The target was a nuclear transport factor 2 family protein from Macrococcus. Its binding site lay mostly on beta strands, where nonpolar side chains were flanked by charged ones, and a 94-residue minibinder covered it with two helices.

Target sequence: MGYVNLFINWKNQDLEKVKKQLSESLKATFVFNGDREVTYNYSQIVNLFEKRFETEQNWTFDVLKRFKRNDEQVVIVNIMRECNDYTLIEPLAVCLLTFKDNKLIRLYMETELVSD

Starting binder: GLSPEEAFRAYWRRLNREIQLKVIELVVLAVQSDNERALEKAFRLLARKFRKPPPPEVAERFLRRYDRLMEETDDPEEILNRLIAFLEEEEAKQ

In silico complex, binder last:
């Protein structure tokens, strides 16, 4: 399944493999703490992954629900990370991921983080 | 055993987890019915639970209201409008 490969490559912080699993038509909406909503395109999401991967992090994915809709797979997941000092960062985000043809075409995330 | 304080916190966590699962069901329903307005409302409601969980009394009434609404209609936007309105009324009382 495309979401398993995405999470493996994300956990390994392998940017080139992550990029291959993103549709070039990707739209990713982030709702930050303070209710600021931003929608990113493919290039902007690749840039966000690149920035995040500059620091080694332990990414964890807790899948809450998987289901299919027509030719799409939809995954609802908590995304977590902890720093190298073993401080567990509580789930700050819930995400809805939509895959078509094993590529991510839509990401919708609500996070406790404040927008930069 | 748990102390009364520990038992109360465990109960509150369980109620909040149950709300999360019910709202996830509404997200699924909205996606499956191809209802973008319902999807936006359901997802924002799901995300709201990470910020400020309701007190136990409100959580219990939310869950009962959810169950009743699911029996009365299969329109996810109607369910979400009524659940959101309920939560807004309860927040206004604080």
């Amino acid at each position: 399944m495309g979401y398993v490969n995405l999470f493996i490559n994300w956990k390994n912080q392998d940017l080139e493999k992550v990029k291959k699993q993103l549709s070039e038509s990707l739209k990713a909406t982030f709702v930050f703490n303070g209710d600021r909503e931003v929608t990113y395109n493919y290039s902007q999401i690749v840039n966000l992954f690149e920035k995040r991967f500059e620091t080694e992090q332990n990414w964890t994915f807790d899948v809450l629900k998987r289901f299919k809709r027509n030719d799409e797979q939809v995954v609802i997941v908590n995304i977590m990370r902890e720093c190298n000092d073993y401080t567990l960062i509580e789930p700050l985000a819930v995400c809805l991921l939509t895959f078509k043809d094993n590529k991510l075409i839509r990401l919708y995330m609500e996070t406790e983080l404040v927008s930069d | 055993g748990l102390s009364p304080e520990e038992a109360f916190r465990a109960y509150w966590r369980r109620l909040n987890r149950e709300i999360q699962l019910k709202v996830i069901e509404l997200v699924v329903l909205a996606v499956q019915s191809d209802n973008e307005r319902a999807l936006e409302k359901a997802f924002r409601l799901l995300a709201r639970k990470f910020r400020k969980p309701p007190p136990p009394e409100v959580a219990e009434r939310f869950l009962r209201r959810y169950d009743r609404l699911m029996e009365e209609t299969d329109d996810p936007e109607e369910i979400l409008n009524r659940l959101i309105a309920f939560l807004e009324e309860e927040e206004a009382k604080q």

All structures and binding outcomes were computed, not measured. Each trial made swaps in the parent sequence, the best binder so far, and only a predicted improvement was carried forward.

## Trial 1

The swaps were V to I at position 31, F to R at 50 and R to Q at 51. V31, on helix 1, lay against target F67 and R69. On helix 2, F50 touched target N78 and V94, while R51 hydrogen-bonded to the target's E112 backbone. The mutant was expected to bind less avidly than the parent sequence. No reliable pose emerged, so the cause stayed unclear.

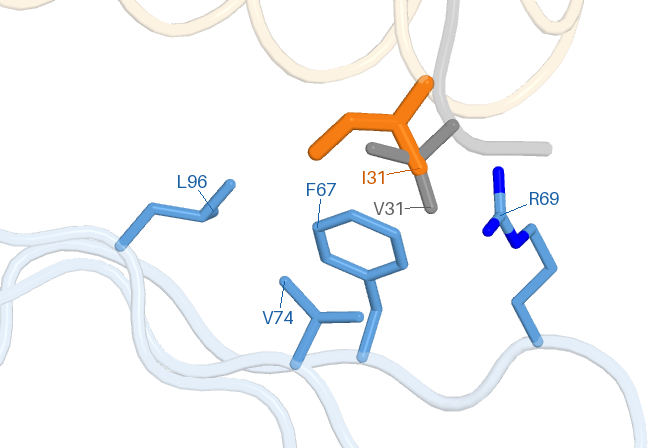
V to I at position 31, with the old side chain gray, the new one orange and target F67, R69, V74 and L96 blue. Dashes in these pictures mark polar contacts in a single prediction; some don't hold up in repeat predictions, and the text doesn't count them.

## Trial 2

V to A at position 28 shortened a helix 1 residue resting on target K65 and F67. As a result, predicted affinity decreased. The variant could not be placed with confidence, but in this parent sequence the two lost methyl groups may have supplied useful packing.

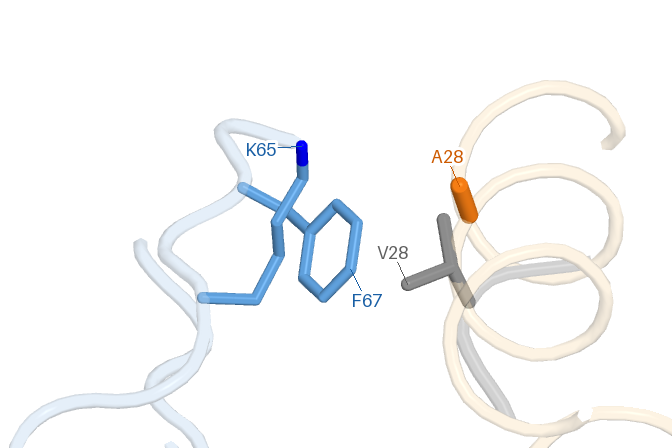
V to A at position 28, beside target K65 and F67.

## Trial 3

Q to F at position 32 came with F to M at 50. Q32 had touched target F67 and hydrogen-bonded to the K68 backbone, while F50 had met target N78 and V94. The variant was predicted to bind worse. Its pose was uncertain, though a phenylalanine side chain could not have kept that hydrogen bond.

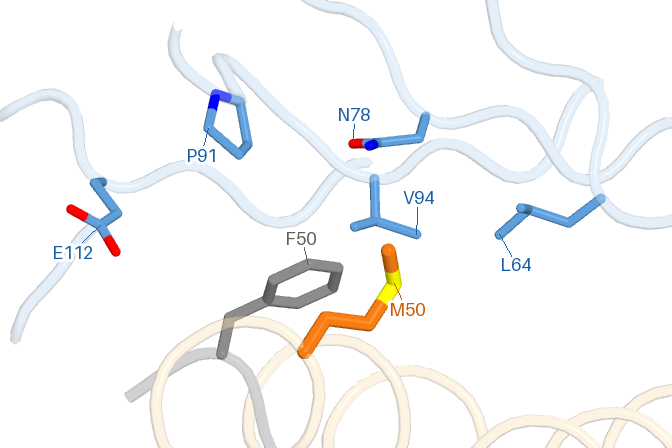
F to M at position 50, near target N78, P91 and V94.

## Trial 4

This trial combined F to S at position 43, F to S at 50 and R to M at 51. F43, on helix 2, had covered target V94, C95, L96, Y108 and E110, and the other two had reached target N78, V94 and E112. Modelled binding went down sharply. No dependable structure resulted, but trading two rings for small polar groups probably removed much hydrophobic contact.

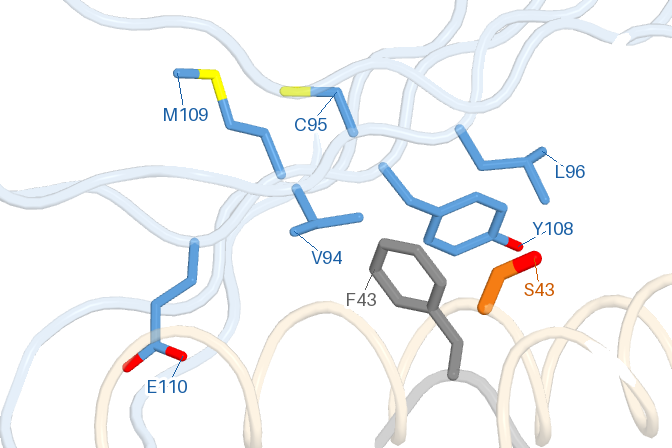
F to S at position 43, facing target V94, L96 and Y108.

## Trial 5

I to A at position 24 trimmed a helix 1 residue lying against target L64 and K65. Under this swap, predicted affinity went up greatly, and the variant became the parent sequence. A24 still touched target L64. Binder Q20 gained a hydrogen bond to target N78, L21 reached target L64 and E25 formed a salt bridge with target K65, although R51 lost its backbone hydrogen bond. The smaller side chain probably let the helix settle closer to the strands.

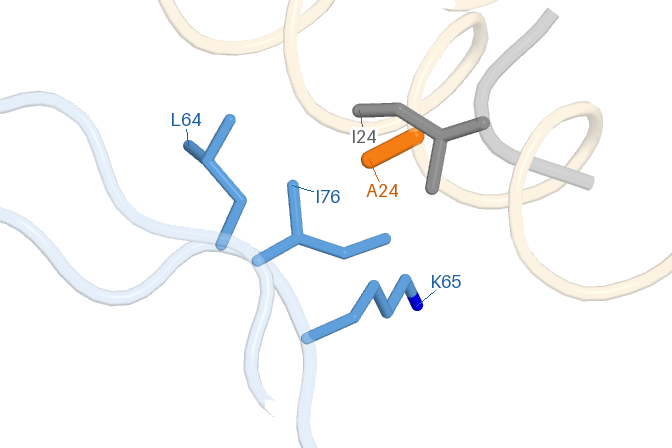
I to A at position 24, beside target L64, K65 and I76.

## Trial 6

V to D at position 31 placed a charge where valine had met target F67 and R69. Had the binder taken it on, the expected result would have been a large loss of binding. D31 kept both contacts and formed a salt bridge with target R69, but binder A24 lost target L64, and Q32 lost target F67 and K68. The ion pair apparently could not repay the cost of partly burying a carboxylate.

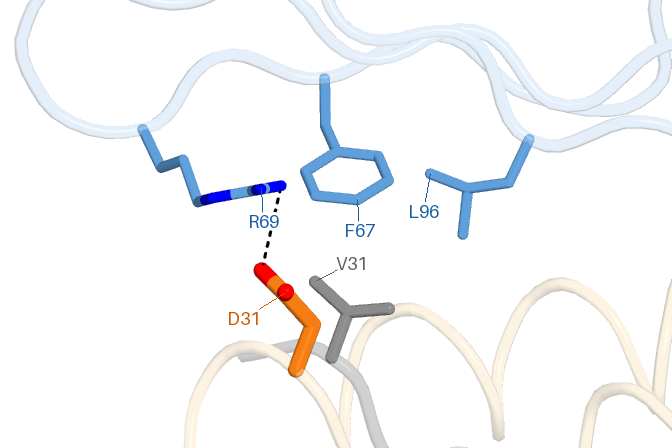
V to D at position 31, near target F67, R69 and L96.

## Trial 7

V to W at position 28 enlarged the residue facing target K65 and F67. The mutant was predicted to bind far less avidly than the parent sequence. Its placement was unresolved; the indole ring may have been too bulky to fit between helix and strand.

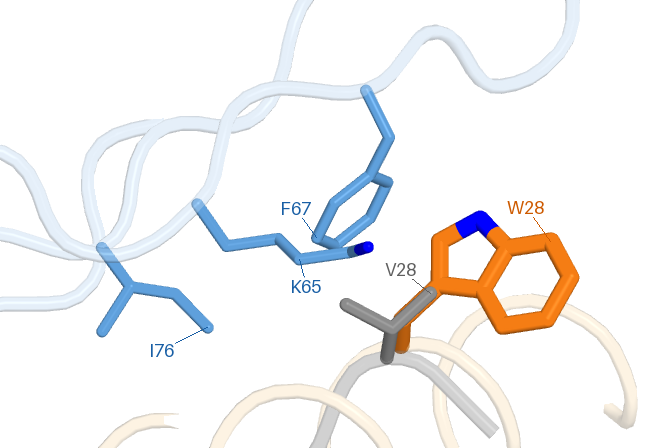
V to W at position 28, beside target K65, F67 and I76.

## Trial 8

F to N at position 43 replaced the ring covering target V94, C95, L96 and Y108. As a result, computed affinity decreased steeply. N43 retained only target Y108, while binder A24 and A47 lost target L64 and V94, respectively. A polar amide seemed a poor match for this largely nonpolar patch.

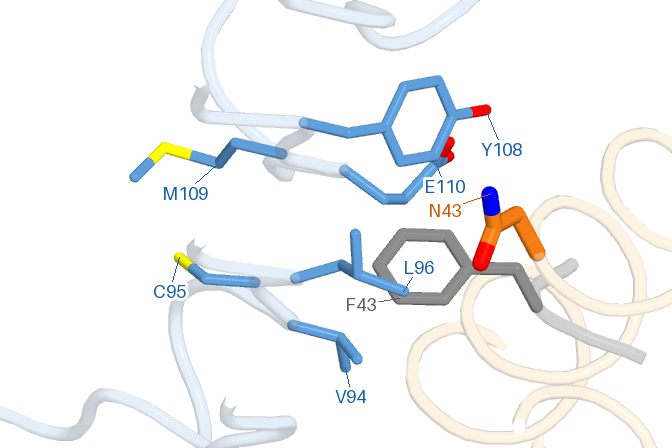
F to N at position 43, facing target V94, C95, L96 and Y108.

## Trial 9

Q to V at position 20 changed a helix 1 residue that touched target L64 and hydrogen-bonded to target N78. The variant was modelled as binding much worse. V20 only grazed target L64, and the binder shifted. Valine lacked glutamine's reach and polar tip, which may have steadied this parent sequence's pose.

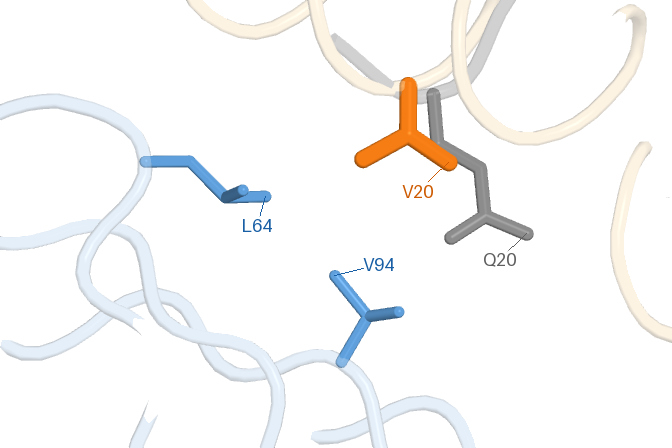
Q to V at position 20, near target L64 and V94, with the old binder laid onto the new pose.

## Trial 10

The swaps were V to A at position 28, L to A at 39 and E to R at 40. V28 had rested on target K65 and F67; on helix 2, L39 had brushed target L96 and E40 had no lasting partner. Predicted binding went up, and all three entered the parent sequence. A28 kept both contacts, A39 made no steady one, and R40 formed a salt bridge with target E37. The charge reversal plausibly helped, especially as A28 alone had fared worse earlier, but it was never tested separately.

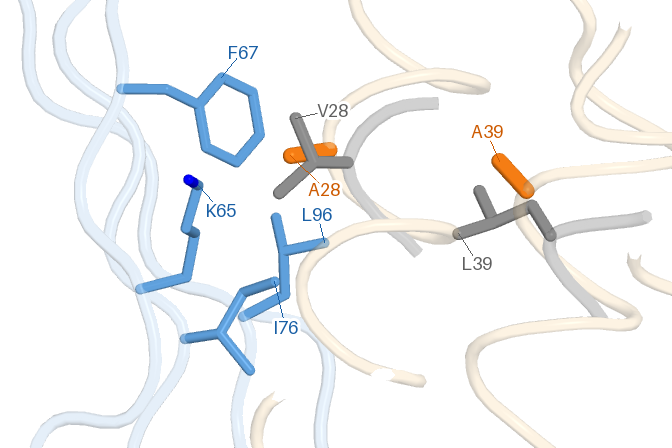
V to A at position 28 and L to A at 39, with target K65, F67, I76 and L96.

## Trial 11

F to R at position 50 replaced a ring that now lay against target N78 and P91. Under this swap, computed affinity held about steady, and the parent sequence stayed. R50 touched target P91 and A93 and hydrogen-bonded to the P91 backbone, perhaps making up for the ring's packing.

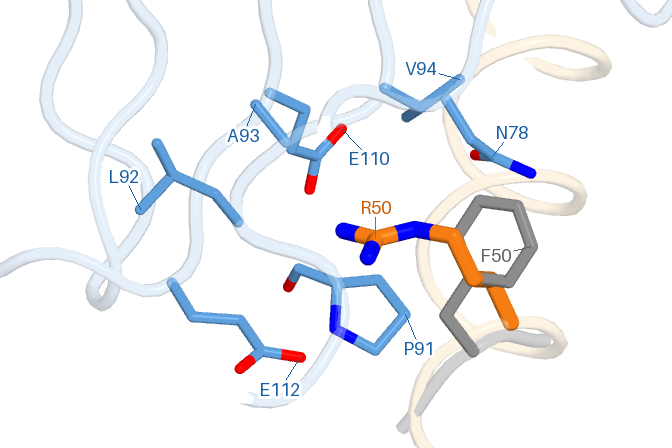
F to R at position 50, near target N78, P91 and A93.

## Trial 12

A to I at position 28 joined R to L at both 40 and 51. A28 had touched target K65 and F67, and the arginines had paired with target E37 and E112. Had the binder adopted these swaps, the predicted result would have been weaker binding. I28 kept alanine's partners, L40 met target Y108, and L51 met target P91, T111 and E112. The new packing apparently did not offset losing both salt bridges and binder Q32's hydrogen bond.

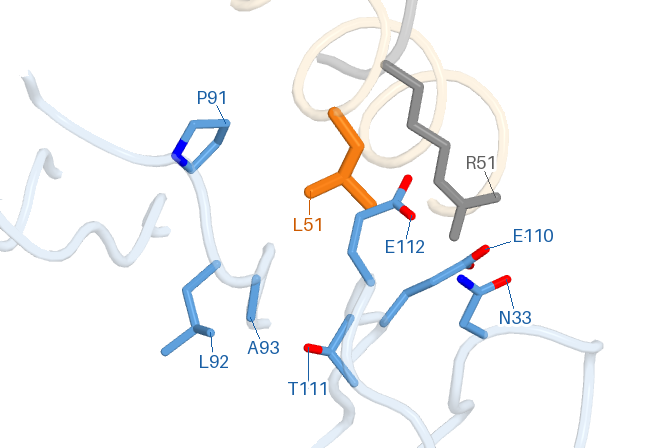
R to L at position 51, near target P91, T111 and E112.

## Trial 13

Helix 2 received L to V at position 46, R to E at 48 and F to Y at 50. L46 had sat on target L64 and V94, R48 had paired with target D35, and F50 had touched target N78 and P91. The mutant was expected to bind less avidly than the parent sequence. Y50 added target V94, but V46 scarcely reached leucine's partners and E48 had no steady contact. Looser packing, the lost salt bridge or both may have been responsible.

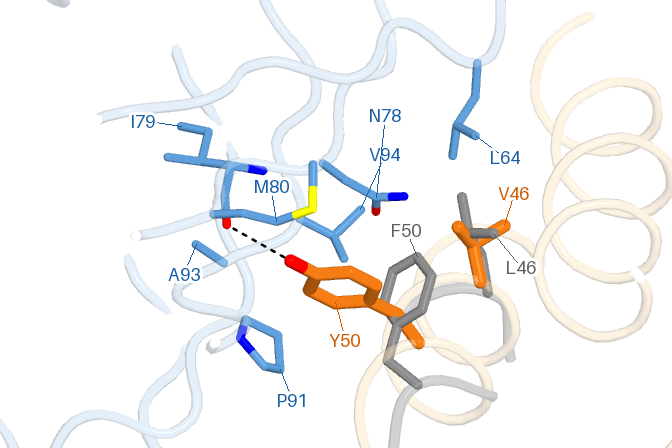
F to Y at position 50 and L to V at 46, with target L64, N78, P91 and V94.

## Trial 14

F to I at both positions 43 and 50 replaced one ring on the target patch around V94 and Y108 and another on target N78 and P91. As a result, predicted affinity increased, and both swaps joined the parent sequence. The isoleucines kept every partner except target C95. Binder R40 and R44 gained packing against target Y108 and E110, while Q20 lost target L64 and N78, suggesting those contacts were no longer essential. More compact hydrophobic residues may have let helix 2 sit better, though neither swap was isolated.

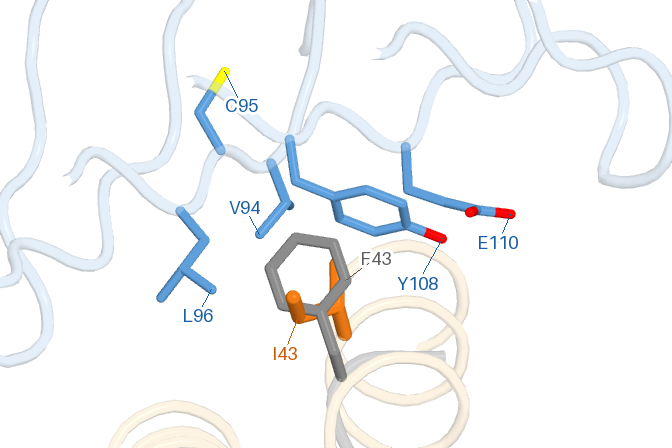
F to I at position 43, facing target V94, L96, Y108 and E110.

## Trial 15

A to I at position 28 accompanied A to R at 47. A28 had touched target K65 and F67, and A47 target V94. The variant was predicted to bind about as well and was not kept. I28 held the same partners, while R47 added salt bridges to target E110 and E112 and a hydrogen bond to the T111 backbone. Binder A24 and I43 lost target I76 and L96, respectively, possibly cancelling those gains.

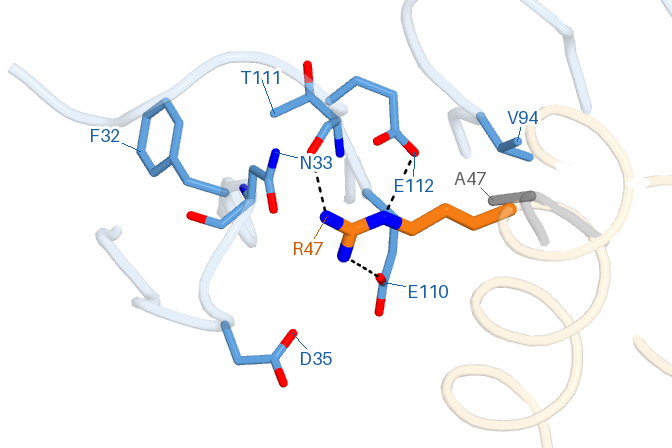
A to R at position 47, near target V94, E110, T111 and E112.

## Trial 16

I to V at position 43 removed one carbon from a residue touching target V94, L96, Y108 and E110. Modelled binding stayed roughly put, and the parent sequence kept isoleucine. V43 lost only target L96, suggesting that nonpolar character mattered more here than size.

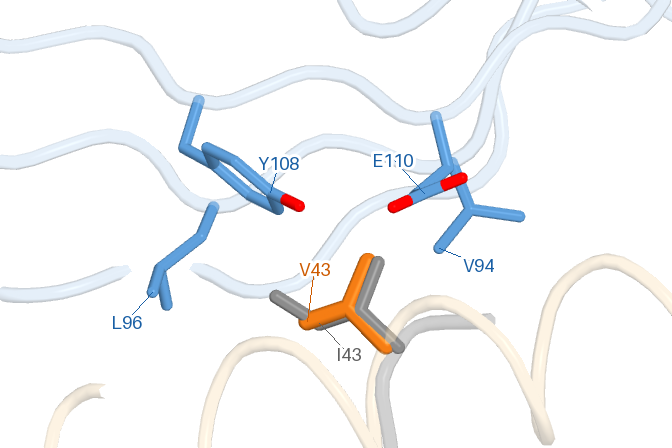
I to V at position 43, facing target V94, L96, Y108 and E110.

## Trial 17

A to W at position 24 came with D to Y at 34. A24 had nestled against target L64 and I76, and D34, in the binder's loop, had paired with target R69. Under these swaps, expected affinity went down. W24 added target K65, and Y34 traded the salt bridge for packing on target R69 and a hydrogen bond to N70. The binder shifted, gaining some contacts but separating its R17 from target D62 and its L21 from target L64. Bulk at 24 may have displaced the helix, though the loop swap could also have contributed.

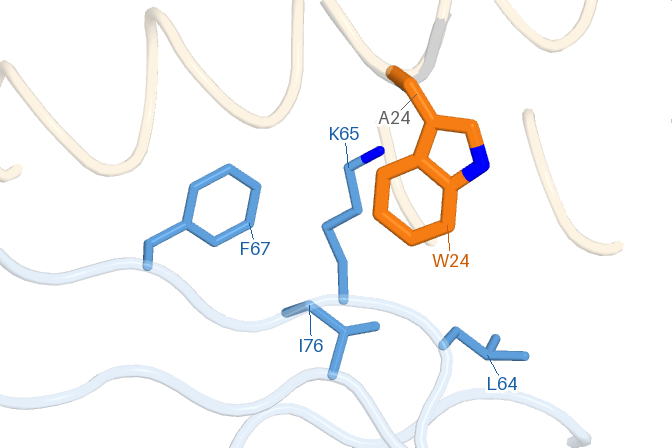
A to W at position 24, near target L64, K65 and I76, with the old binder laid onto the new pose.

## Trial 18

The swaps were E to L at position 25, R to Q at 44 and L to K at 46. E25 had skimmed target K65, R44 had bonded to the target's G34 backbone and paired with its E110, and L46 had covered target L64 and V94. Had the binder taken these on, the computed result would have been a large loss of binding. No trustworthy pose emerged, but burying lysine and removing arginine's charge were both plausible causes.

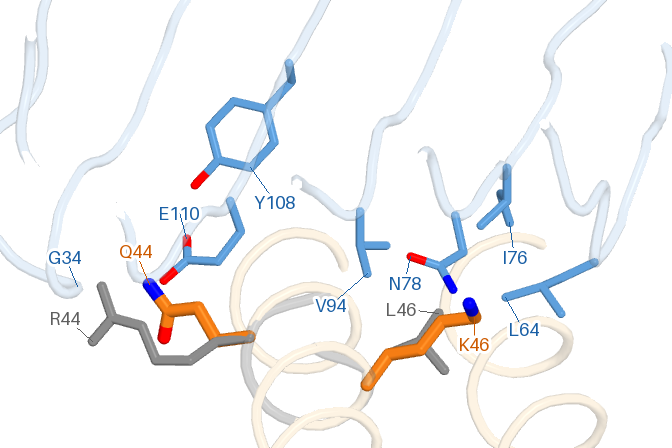
R to Q at position 44 and L to K at 46, near target G34, L64, V94 and E110, with the variant laid onto the earlier design's pose.

## What the predictions favored

The best design came from trial 14 and was predicted to bind far better than the start. It carried I to A at position 24, V to A at 28, L to A at 39, E to R at 40, and F to I at 43 and 50.

Final binder: GLSPEEAFRAYWRRLNREIQLKVAELVALAVQSDNERAARKAIRLLARKIRKPPPPEVAERFLRRYDRLMEETDDPEEILNRLIAFLEEEEAKQ

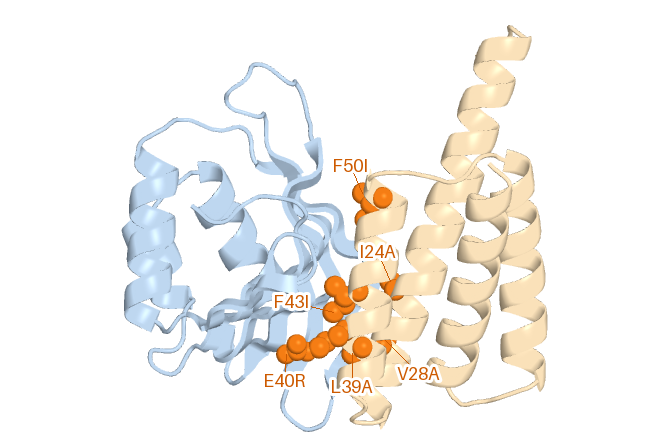
The final complex, with the target pale blue, the binder pale orange and side chains that differ from the start as orange spheres.

On helix 1, the predictions favored a small residue at 24 against target L64 and I76, nonpolar V31 against target F67, and retaining Q32 beside the target's K68 backbone. Position 28 accommodated alanine or isoleucine, depending on the accompanying swaps. On helix 2, they favored isoleucine or valine at 43 and leucine at 46 over target V94, while 50 was more permissive. Around this core, the best design matched charges, pairing binder R17, D34, R40 and R44 with target D62, R69, E37 and E110, respectively.

The predictions disfavored bulk at 24, tryptophan at 28, small polar residues at 43, and charge at 31 or, less certainly, 46. Extra salt bridges brought no expected gain when core packing was lost along the way.